Q: How can a small protein grip a site that combines an exposed strand edge, greasy side chains and scattered charges? The target is AmpR, an HTH-type transcriptional activator from Pseudomonadota, and the binder is a 93-residue minibinder.

Target sequence: MRSLDLDALRCFVLGIELGSFALAAERLNRSPSAASAQLKKLEQQCHMQLAMKVGRHLEPTEEGEVVLSYARRMLQLNDELMARLTGERLQGKAIFGLQEDFSDALLPKLLGAFSRTHPNIQLQSVVGRHQELLDGISSGELDFSLGWEGEKGAAYSEFLAELPMQWFGPANKHLRESVLTGKPLPLVMLDGSCLIRKQATEALDHHGIPWKITFVGRSLSNLWSAVDAGLGITVRSSFSHPNNITTLNGLPQLGKLRLCLDRNQYQLDQVQAQLYGELKQQLLHYLAS

Starting binder: SDDELNEARLRFLIRQLQNPDSDSDDDEWFVVNLEISPRHEELRRQLFRQIRRQSSSSSSSSSSGGRSIRVAVERSPDGKGMRITLEVRRRRS

The predicted pose of the binder on its target:
């Protein structure tokens, strides 16, 4: 009866995700030759080639994609077991915030996995706007928060990623085409998104494209609803968008948004640090997929 | 097409006016400014009926945590259609 080696699976997954088995070896505190041996061992166990070089990049083969999918689930179960064995000793509470952009993508998986591995921790999350989250950090009401970097920041901020801003419009082709031929071009905007609004309107001004604002609101869900209904187009990060919304081509190029984890204390306690690390890992995993 | 756009915008406005007492998020508000063409007479009549209903019902909602809706309608600058401003706010502070 054959079992796949979990260490070999981890080397394979990490090598693909980092684009280099040398980087995977470094991350796992192993020599490059040891990491290469792990891949060779895994390919021998599977009787197939799992990875290949495409130019400068490491990519999975078709069979490698199947193995990669299963390997991620098997490693997730292993890591959950090990965390559960450790996490049952942890007691306490942690409260964290995140901006609305991230809640649907991250909260269900994070809360589910963390509660299963840490049954004695009281976990709370708060979805809010940038300033509301900063106020919660400053007052101590929130232990940390995930959000777009603004003009004001927390005492301690960890940069995680830059994501491009994109133009968005209705997924419905007929509505989208009608909106885009509008003169002036109709815009849908969130209140308090000064950086995004400024970049969008300045880009349009630079290209001589007249515009008007047809909708201003506070919630991201209402913003998407207005776009879907053909009230206009908008600008948001490339992080995610609903199925009834699509990205647009042929409009001026935009900048990027910086994604950060914010906190007011230099050092988090053990419970807070565990949750912080798990949130960060879930986010980076989402961005890599 | 312009026809589909005008219809979608009219249906959006009507939908907002038909559901004035939502118990959704406490901090939710928005403002809409739209120009509506003279097409889709049936939907435009329905919209004006809803606008009139908001004018007469504004004195009756005082005790619930519902939404405050204000509507302004004026002639488009070209004289062919109408310009609608819809302001929706939560009364809870």
């Amino acid at each position: 009866m054959r079992s796949l080696d979990l260490d070999a699976l981890r080397c394979f997954v990490l090598g693909i995700e980092l684009g280099s088995f040398a980087l995977a070896a470094e991350r796992l505190n192993r020599s490059p030759s040891a990491a290469s041996a792990q891949l060779k061992k895994l390919e021998q166990q599977c009787h197939m080639q799992l990875a290949m070089k495409v130019g400068r990049h490491l990519e999975p083969t078709e069979e490698g994609e199947v193995v990669l999918s299963y390997a991620r689930r098997m490693l997730q179960l292993n890591d959950e077991l090990m965390a559960r064995l450790t996490g049952e000793r942890l007691q306490g509470k942690a409260i964290f915030g995140l901006q609305e952009d991230f809640s649907d993508a991250l909260l269900p998986k994070l809360l589910g996995a963390f509660s299963r591995t840490h049954p004695n921790i009281q976990l709370q999350s708060v979805v809010g706007r940038h300033q509301e989250l900063l106020d919660g950090i400053s007052s101590g009401e929130l232990d940390f928060s995930l959000g777009w970097e603004g003009e004001k920041g927390a005492a301690y901020s960890e940069f995680l990623a830059e994501l491009p801003m994109q133009w968005f419009g209705p997924a419905n082709k007929h509505l989208r085409e009608s909106v885009l031929t509008g003169k002036p071009l109709p815009l849908v905007m969130l209140d308090g998104s000064c950086l995004i609004r400024k970049q969008a309107t300045e880009a349009l001004d630079h290209h001589g494209i007249p515009w008007k604002i047809t909708f201003v609101g506070r919630s991201l869900s209402n913003l998407w609803s207005a776009v879907d209904a053909g009230l206009g187009i908008t600008v948001r990060s490339s992080f995610s968008h609903p199925n009834n919304i699509t990205t647009l081509n042929g409009l001026p190029q935009l900048g990027k948004l910086r994604l950060c984890l914010d906190r007011n204390q230099y050092q988090l306690d053990q419970v807070q640090a565990q949750l912080y690390g798990e949130l960060k890992q879930q986010l980076l995993h989402y961005l890599a997929s | 097409s312009d026809d589909e756009l005008n219809e979608a915008r009219l249906r959006f406005l009507i939908r907002q006016l038909q559901n004035p007492d939502s118990d959704s998020d406490d901090d939710e508000w928005f403002v809409v400014n739209l120009e509506i063409s003279p097409r889709h007479e049936e939907l435009r009549r329905q919209l004006f009926r809803q606008i009139r209903r908001q004018s007469s019902s504004s004195s009756s909602s005082s005790s619930s945590g519902g939404r405050s809706i204000r509507v302004a309608v004026e002639r488009s600058p070209d004289g062919k259609g109408m310009r609608i401003t819809l302001e929706v706010r939560r009364r809870r502070s």

A: It has to replace the water there with matching hydrogen bonds and nonpolar surfaces. The starting binder lays its first strand along target Thr214 to Arg218, and its first helix against target Leu175, Ala229 and Leu231. Every structure and effect on binding described here comes from a prediction model, not a laboratory experiment.

Q: The first step mutates the binder with Q16M, V31R and P38L. What do they do?

A: Gln16 and Pro38 have no steady target contact, while Val31 pairs its backbone with target Val216. The combination is computed to be favorable and becomes the current lead. Met16 packs against target Asn222, Arg31 keeps the backbone pairing, and Leu38 stays unengaged. Binder Glu28 loses its hydrogen bond to Asn222, and binder Val32 leaves target Leu231. Methionine's added packing may help, but no mutation is isolated.

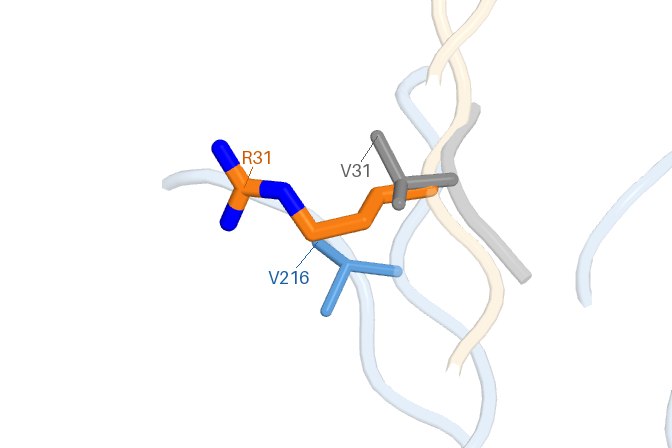
V31R beside target Val216, with the old side chain gray, the new one orange and target residues blue. Only one of the repeated predictions is pictured each time, with dashes for its possible hydrogen bonds; the text goes by what most predictions agree on, which may be fewer bonds.

Q: What about A8E, F12E and R31Q on that lead?

A: Ala8 touches target Leu175, Arg31 pairs with Val216, and Phe12 nestles among target Phe215, Ser225, Ala226, Ala229 and Leu231. The result is a large predicted loss, with no reliable placement of the binder. Burying carboxylates against nonpolar surface is probably costly.

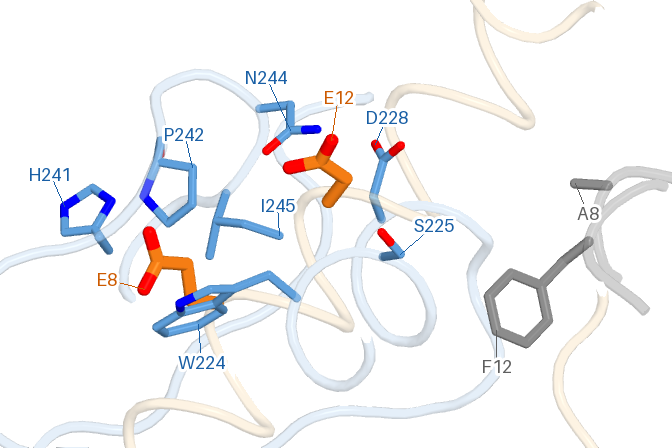
F12E and A8E overlaid on the lead's pose, with target residues including Trp224, Ser225 and Asp228.

Q: And F12L, F30Y and L34M?

A: Phe12 occupies its pocket, Phe30 leans on target Phe215, and Leu34 meets target Thr214 and Leu231. This variant is far less likely to bind, by the model, and its position is uncertain. Reshaping three nonpolar contacts together may spoil their fit.

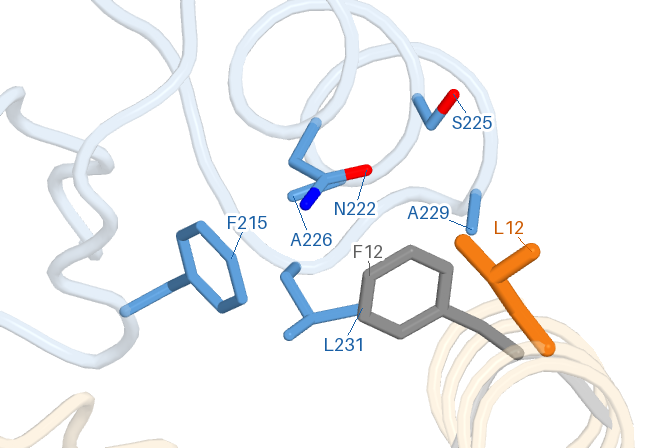
F12L overlaid on the lead's pose, near target Phe215, Ala226 and Leu231.

Q: Suppose the step is F12Y, F30M and V32Q?

A: All three original side chains touch target Phe215. The modelled interface deteriorates sharply, leaving no trustworthy pose. Tyrosine's hydroxyl and glutamine's amide may lack partners in this greasy cluster.

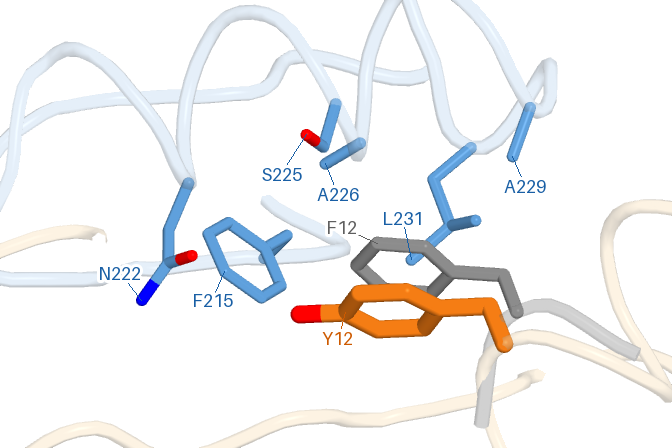
F12Y overlaid on the lead's pose, near target Phe215, Ser225 and Ala229.

Q: How do F12L, D26N and N33D fare?

A: Besides Phe12 in its pocket, these change Asp26, near the like charge of target Glu132, and Asn33, backbone-paired with target Thr214. They are expected to reduce affinity greatly. Asn26 removes the charge conflict, Asp33 keeps the pairing, and the contacts lost in the first step return. Leu12, however, misses Phe215, suggesting that the aromatic ring's reach matters.

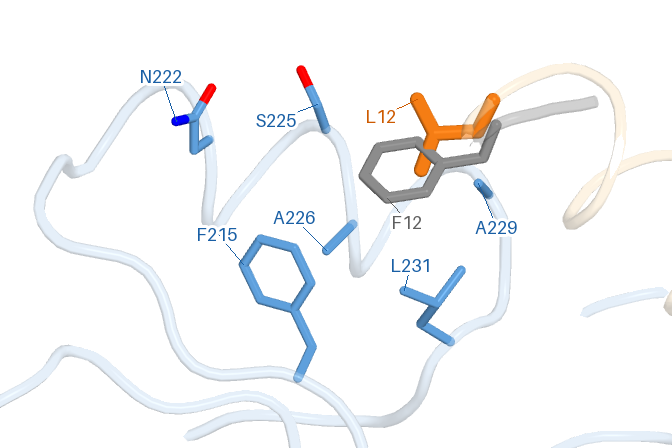
F12L among target Phe215, Ser225, Ala226, Ala229 and Leu231.

Q: What happens with D2F, E4K and L34F?

A: Asp2 grazes target Ser178, Glu4 brushes target His174 and Leu175, and Leu34 rests on Thr214 and Leu231. The set is computed to be strongly unfavorable. Phe2 and Lys4 touch only lightly, and Phe34 has no steady contact, perhaps because a rigid ring cannot sit where leucine does.

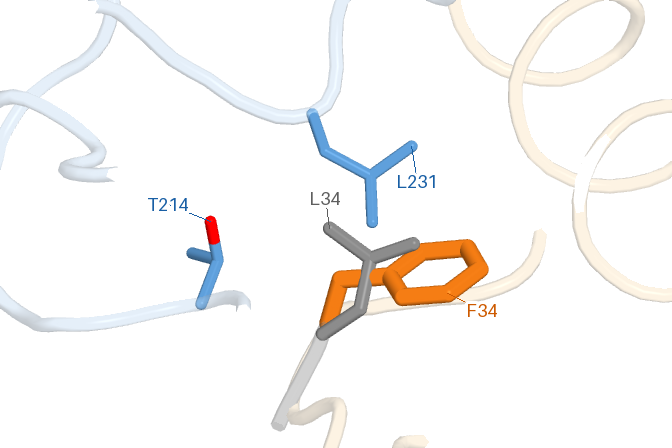
L34F with target Thr214 and Leu231.

Q: And S1D, F12M and D27P?

A: Ser1 hydrogen-bonds through its backbone to target Ser178, Phe12 fills its pocket, and Asp27 has no steady partner. Predicted binding suffers a heavy loss, and the binder has no dependable pose. Flexible methionine may substitute poorly for a flat ring, while proline could distort the loop.

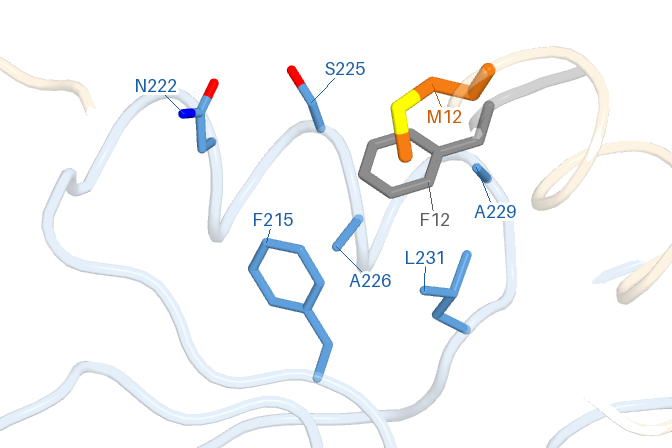
F12M overlaid on the lead's pose, near target Phe215, Ala229 and Leu231.

Q: What follows from L5N, M16N and D27T?

A: Leu5 lies against target Leu175, Ser178 and Gly230, Met16 touches Asn222, and Asp27 is free. By the model, binding becomes much less likely, with no convincing docked arrangement. Two polar amides plausibly strip the helix of useful nonpolar surface.

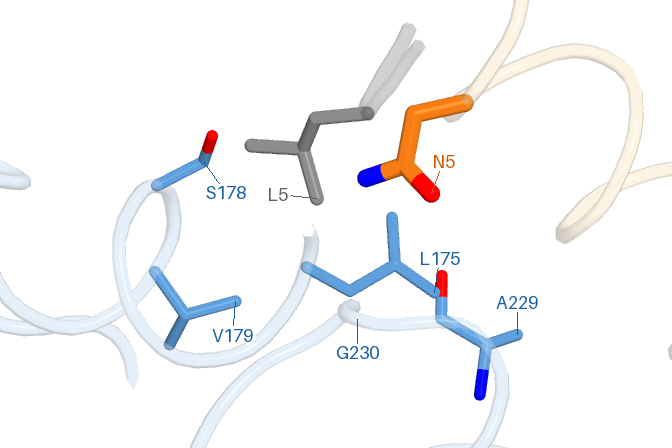
L5N overlaid on the lead's pose, near target Leu175, Ser178 and Gly230.

Q: How about F12V, D27S and W29Y?

A: Phe12 is in its pocket, Asp27 is unpartnered, and Trp29 covers target Asp191, Val216, Gly217 and Arg218. The modelled interface deteriorates badly. Val12 reaches only Ala229 and Leu231. Tyr29 gives up Val216, which binder Arg31 now packs against, and Ser27 gains a backbone hydrogen bond to Asn222. An underfilled pocket is the likeliest cause.

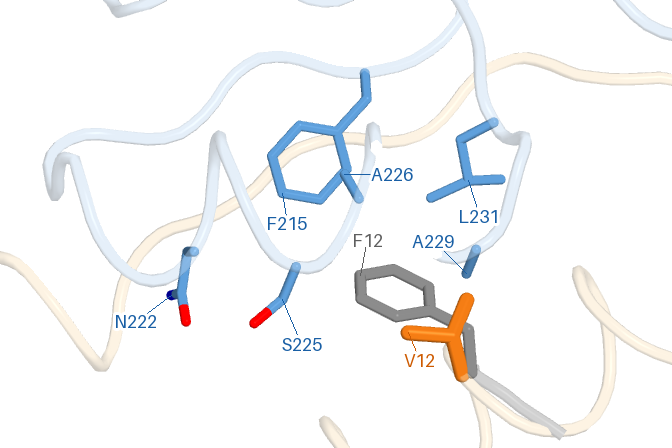
F12V with target Phe215, Ala229 and Leu231.

Q: What of F12R, D26E and F30L?

A: Both phenylalanines contact target Phe215, and Asp26 sits near Glu132. A steep drop in affinity is expected, and the binder's location is unresolved. Arginine would bring charge into a mostly nonpolar pocket just as the neighboring ring disappears.

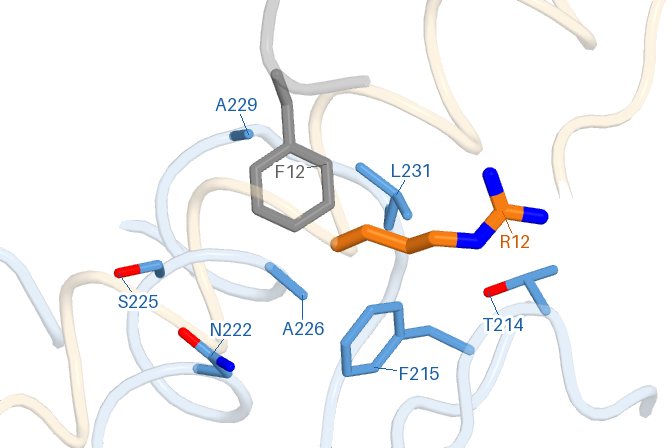
F12R overlaid on the lead's pose, near target Phe215, Ala226 and Leu231.

Q: Next come S1L, M16Y and N33D. What changes?

A: The original residues meet target Ser178, Asn222 and Thr214, respectively. Together the mutations are computed to be very unfavorable. Asp33 forms a salt bridge with target Lys212, and binder Asp2 and Glu4 engage His174, but Leu1 loses its bond. Tyr16 reaches Phe215, while binder Phe30 leaves it and binder Trp29 leaves Asp191 and Val216. The bulky tyrosine may be displacing the strand's aromatic residues.

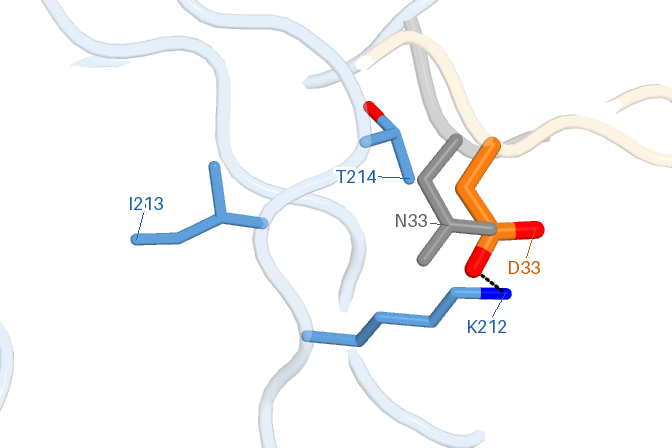
N33D beside target Lys212, Ile213 and Thr214.

Q: And L5V, M16K and R31A?

A: Leu5 packs around target Leu175, Met16 against Asn222, and Arg31 pairs with Val216. This is a major predicted loss, without a credible pose. Valine is shorter and a weaker helix former than leucine, lysine adds charge, and alanine favors strands less, so any could contribute.

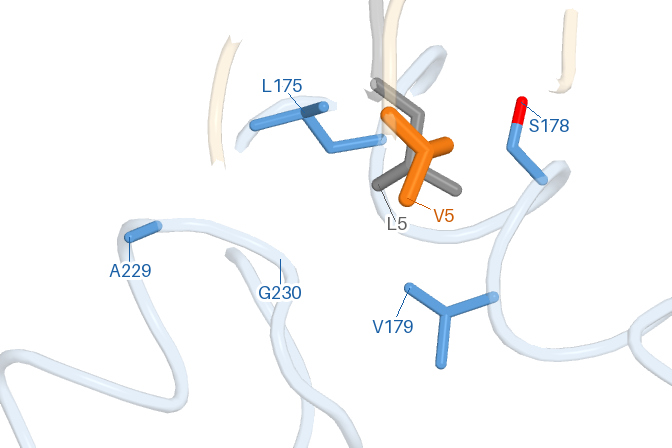
L5V with target Leu175, Ser178 and Gly230.

Q: What do F12I, D26Q and F30K give?

A: They replace the two rings on target Phe215 and the acid near Glu132. The variant is much less likely to bind, by the model, which cannot place it reliably. Removing a repulsion apparently cannot make up for dismantling the aromatic cluster.

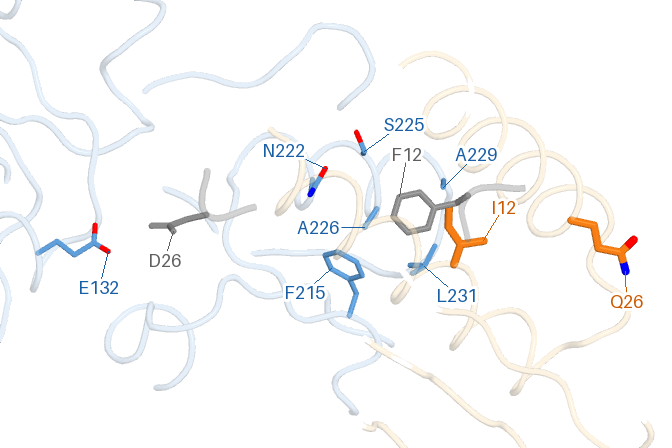
F12I and D26Q overlaid on the lead's pose, with target Glu132, Phe215 and Leu231.

Q: How does the lead respond to D2N, D26E and N33D?

A: Asp2 skims target Ser178, Asp26 is near Glu132, and Asn33 pairs with Thr214. Predicted affinity is essentially unchanged, so the current lead stays. Asn2 still skims Ser178, Glu26 has no steady contact, and Asp33 bridges to Lys212. Binder Arg83 now lies near that lysine too, and their repulsion may offset the bridge.

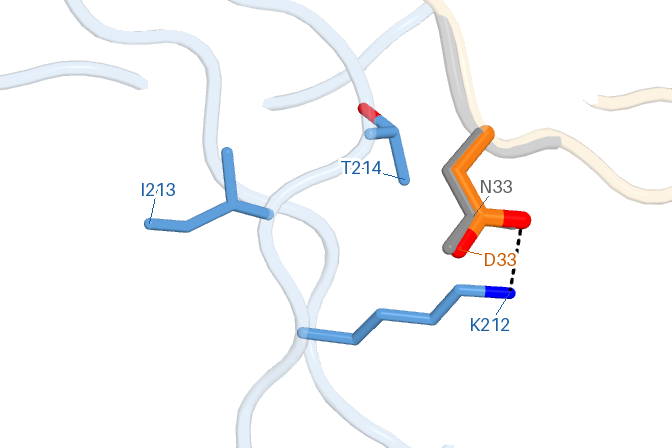
N33D with target Lys212 and Thr214.

Q: And D2E, W29Y and N33D?

A: Asp2 lightly touches target Ser178, Trp29 spans Asp191 and Val216 to Arg218, and Asn33 pairs with Thr214. The modelled interface improves, making this the current lead. Tyr29 packs against Asp191 and Arg218 and forms a backbone hydrogen bond with Arg218. Asp33 bridges to Lys212, again with binder Arg83 nearby, and Glu2 remains peripheral. Tighter strand pairing may explain the gain, though W29Y and N33D both also occur in variants with predicted losses.

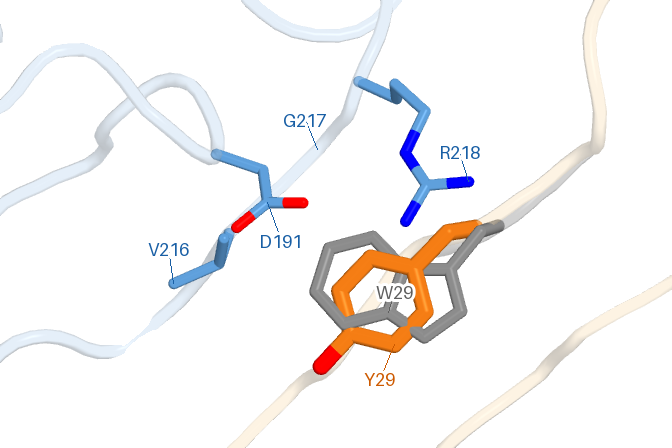
W29Y with target Asp191, Val216, Gly217 and Arg218.

Q: What do A8S, D27E and H40F do to this lead?

A: Ala8 touches target Leu175, Asp27 now grazes Arg218, and His40 has no steady contact. The step is computed to be about neutral and is not kept. Ser8 retains Leu175 and hydrogen-bonds to the backbone of Ala229, Glu27 forms a salt bridge with Arg218, and Phe40 stays unengaged. Binder Met16 also reaches Phe215. The new polar bonds may only repay the cost of shedding water.

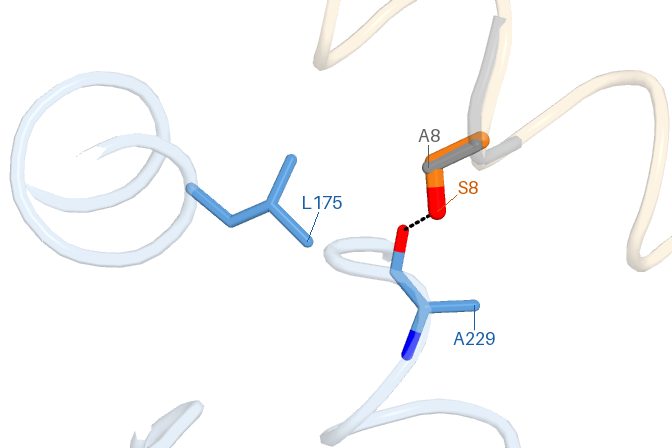
A8S with target Leu175 and Ala229.

Q: What about R9Q, R31T and D33N?

A: Arg9 packs on target Gly230 and Leu231 and hydrogen-bonds to the Gly230 backbone. Arg31 both pairs with and packs against Val216, and Asp33 bridges to Lys212. The mutations are expected to reduce affinity substantially. Gln9 preserves arginine's contacts and the backbone pairing survives, but the Val216 packing and the salt bridge vanish. Those side-chain contacts probably matter, though their shares cannot be separated.

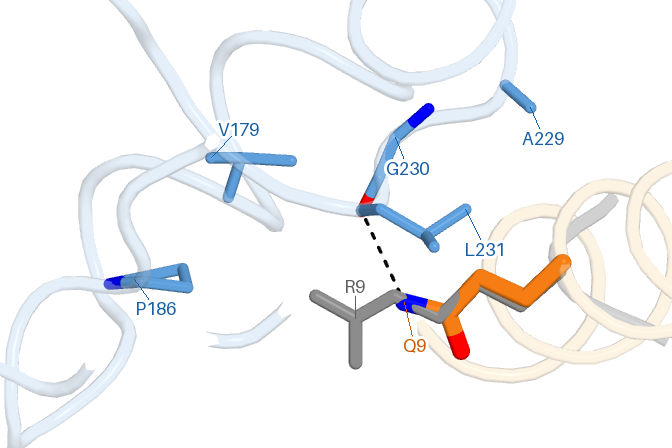
R9Q with target Ala229, Gly230 and Leu231.

Q: Which design comes out best overall?

A: The one carrying Q16M, V31R and P38L together with D2E, W29Y and N33D. It is far more likely to bind than the start, by the model, and its interface is predicted with confidence.

Final binder: SEDELNEARLRFLIRMLQNPDSDSDDDEYFRVDLEISLRHEELRRQLFRQIRRQSSSSSSSSSSGGRSIRVAVERSPDGKGMRITLEVRRRRS

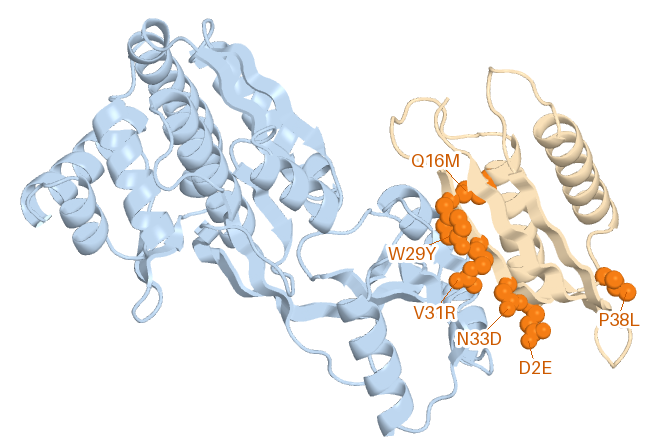
The final complex, with the target pale blue, the binder pale orange and side chains that differ from the start as orange spheres.

Q: So what does this target want from a binder?

A: The predictions favor a nonpolar helix face beside a paired strand. On the binder's helix, that means Phe12 in the pocket between target Phe215 and Leu231, Leu5 and a small residue at position 8 against Leu175, Arg9 at Gly230, and Met16 at Asn222. On its strand, they favor Tyr29, Arg31 and Asp33 pairing with target Arg218, Val216 and Thr214, with the aspartate also meeting Lys212. Nonpolar Phe30, Val32 and Leu34 complete the packing.

They disfavor charged or polar groups in the greasy cluster, extra bulk at positions 16 and 34, and above all replacing Phe12. Every variant lacking that ring is a large predicted loss, although each carries other mutations too.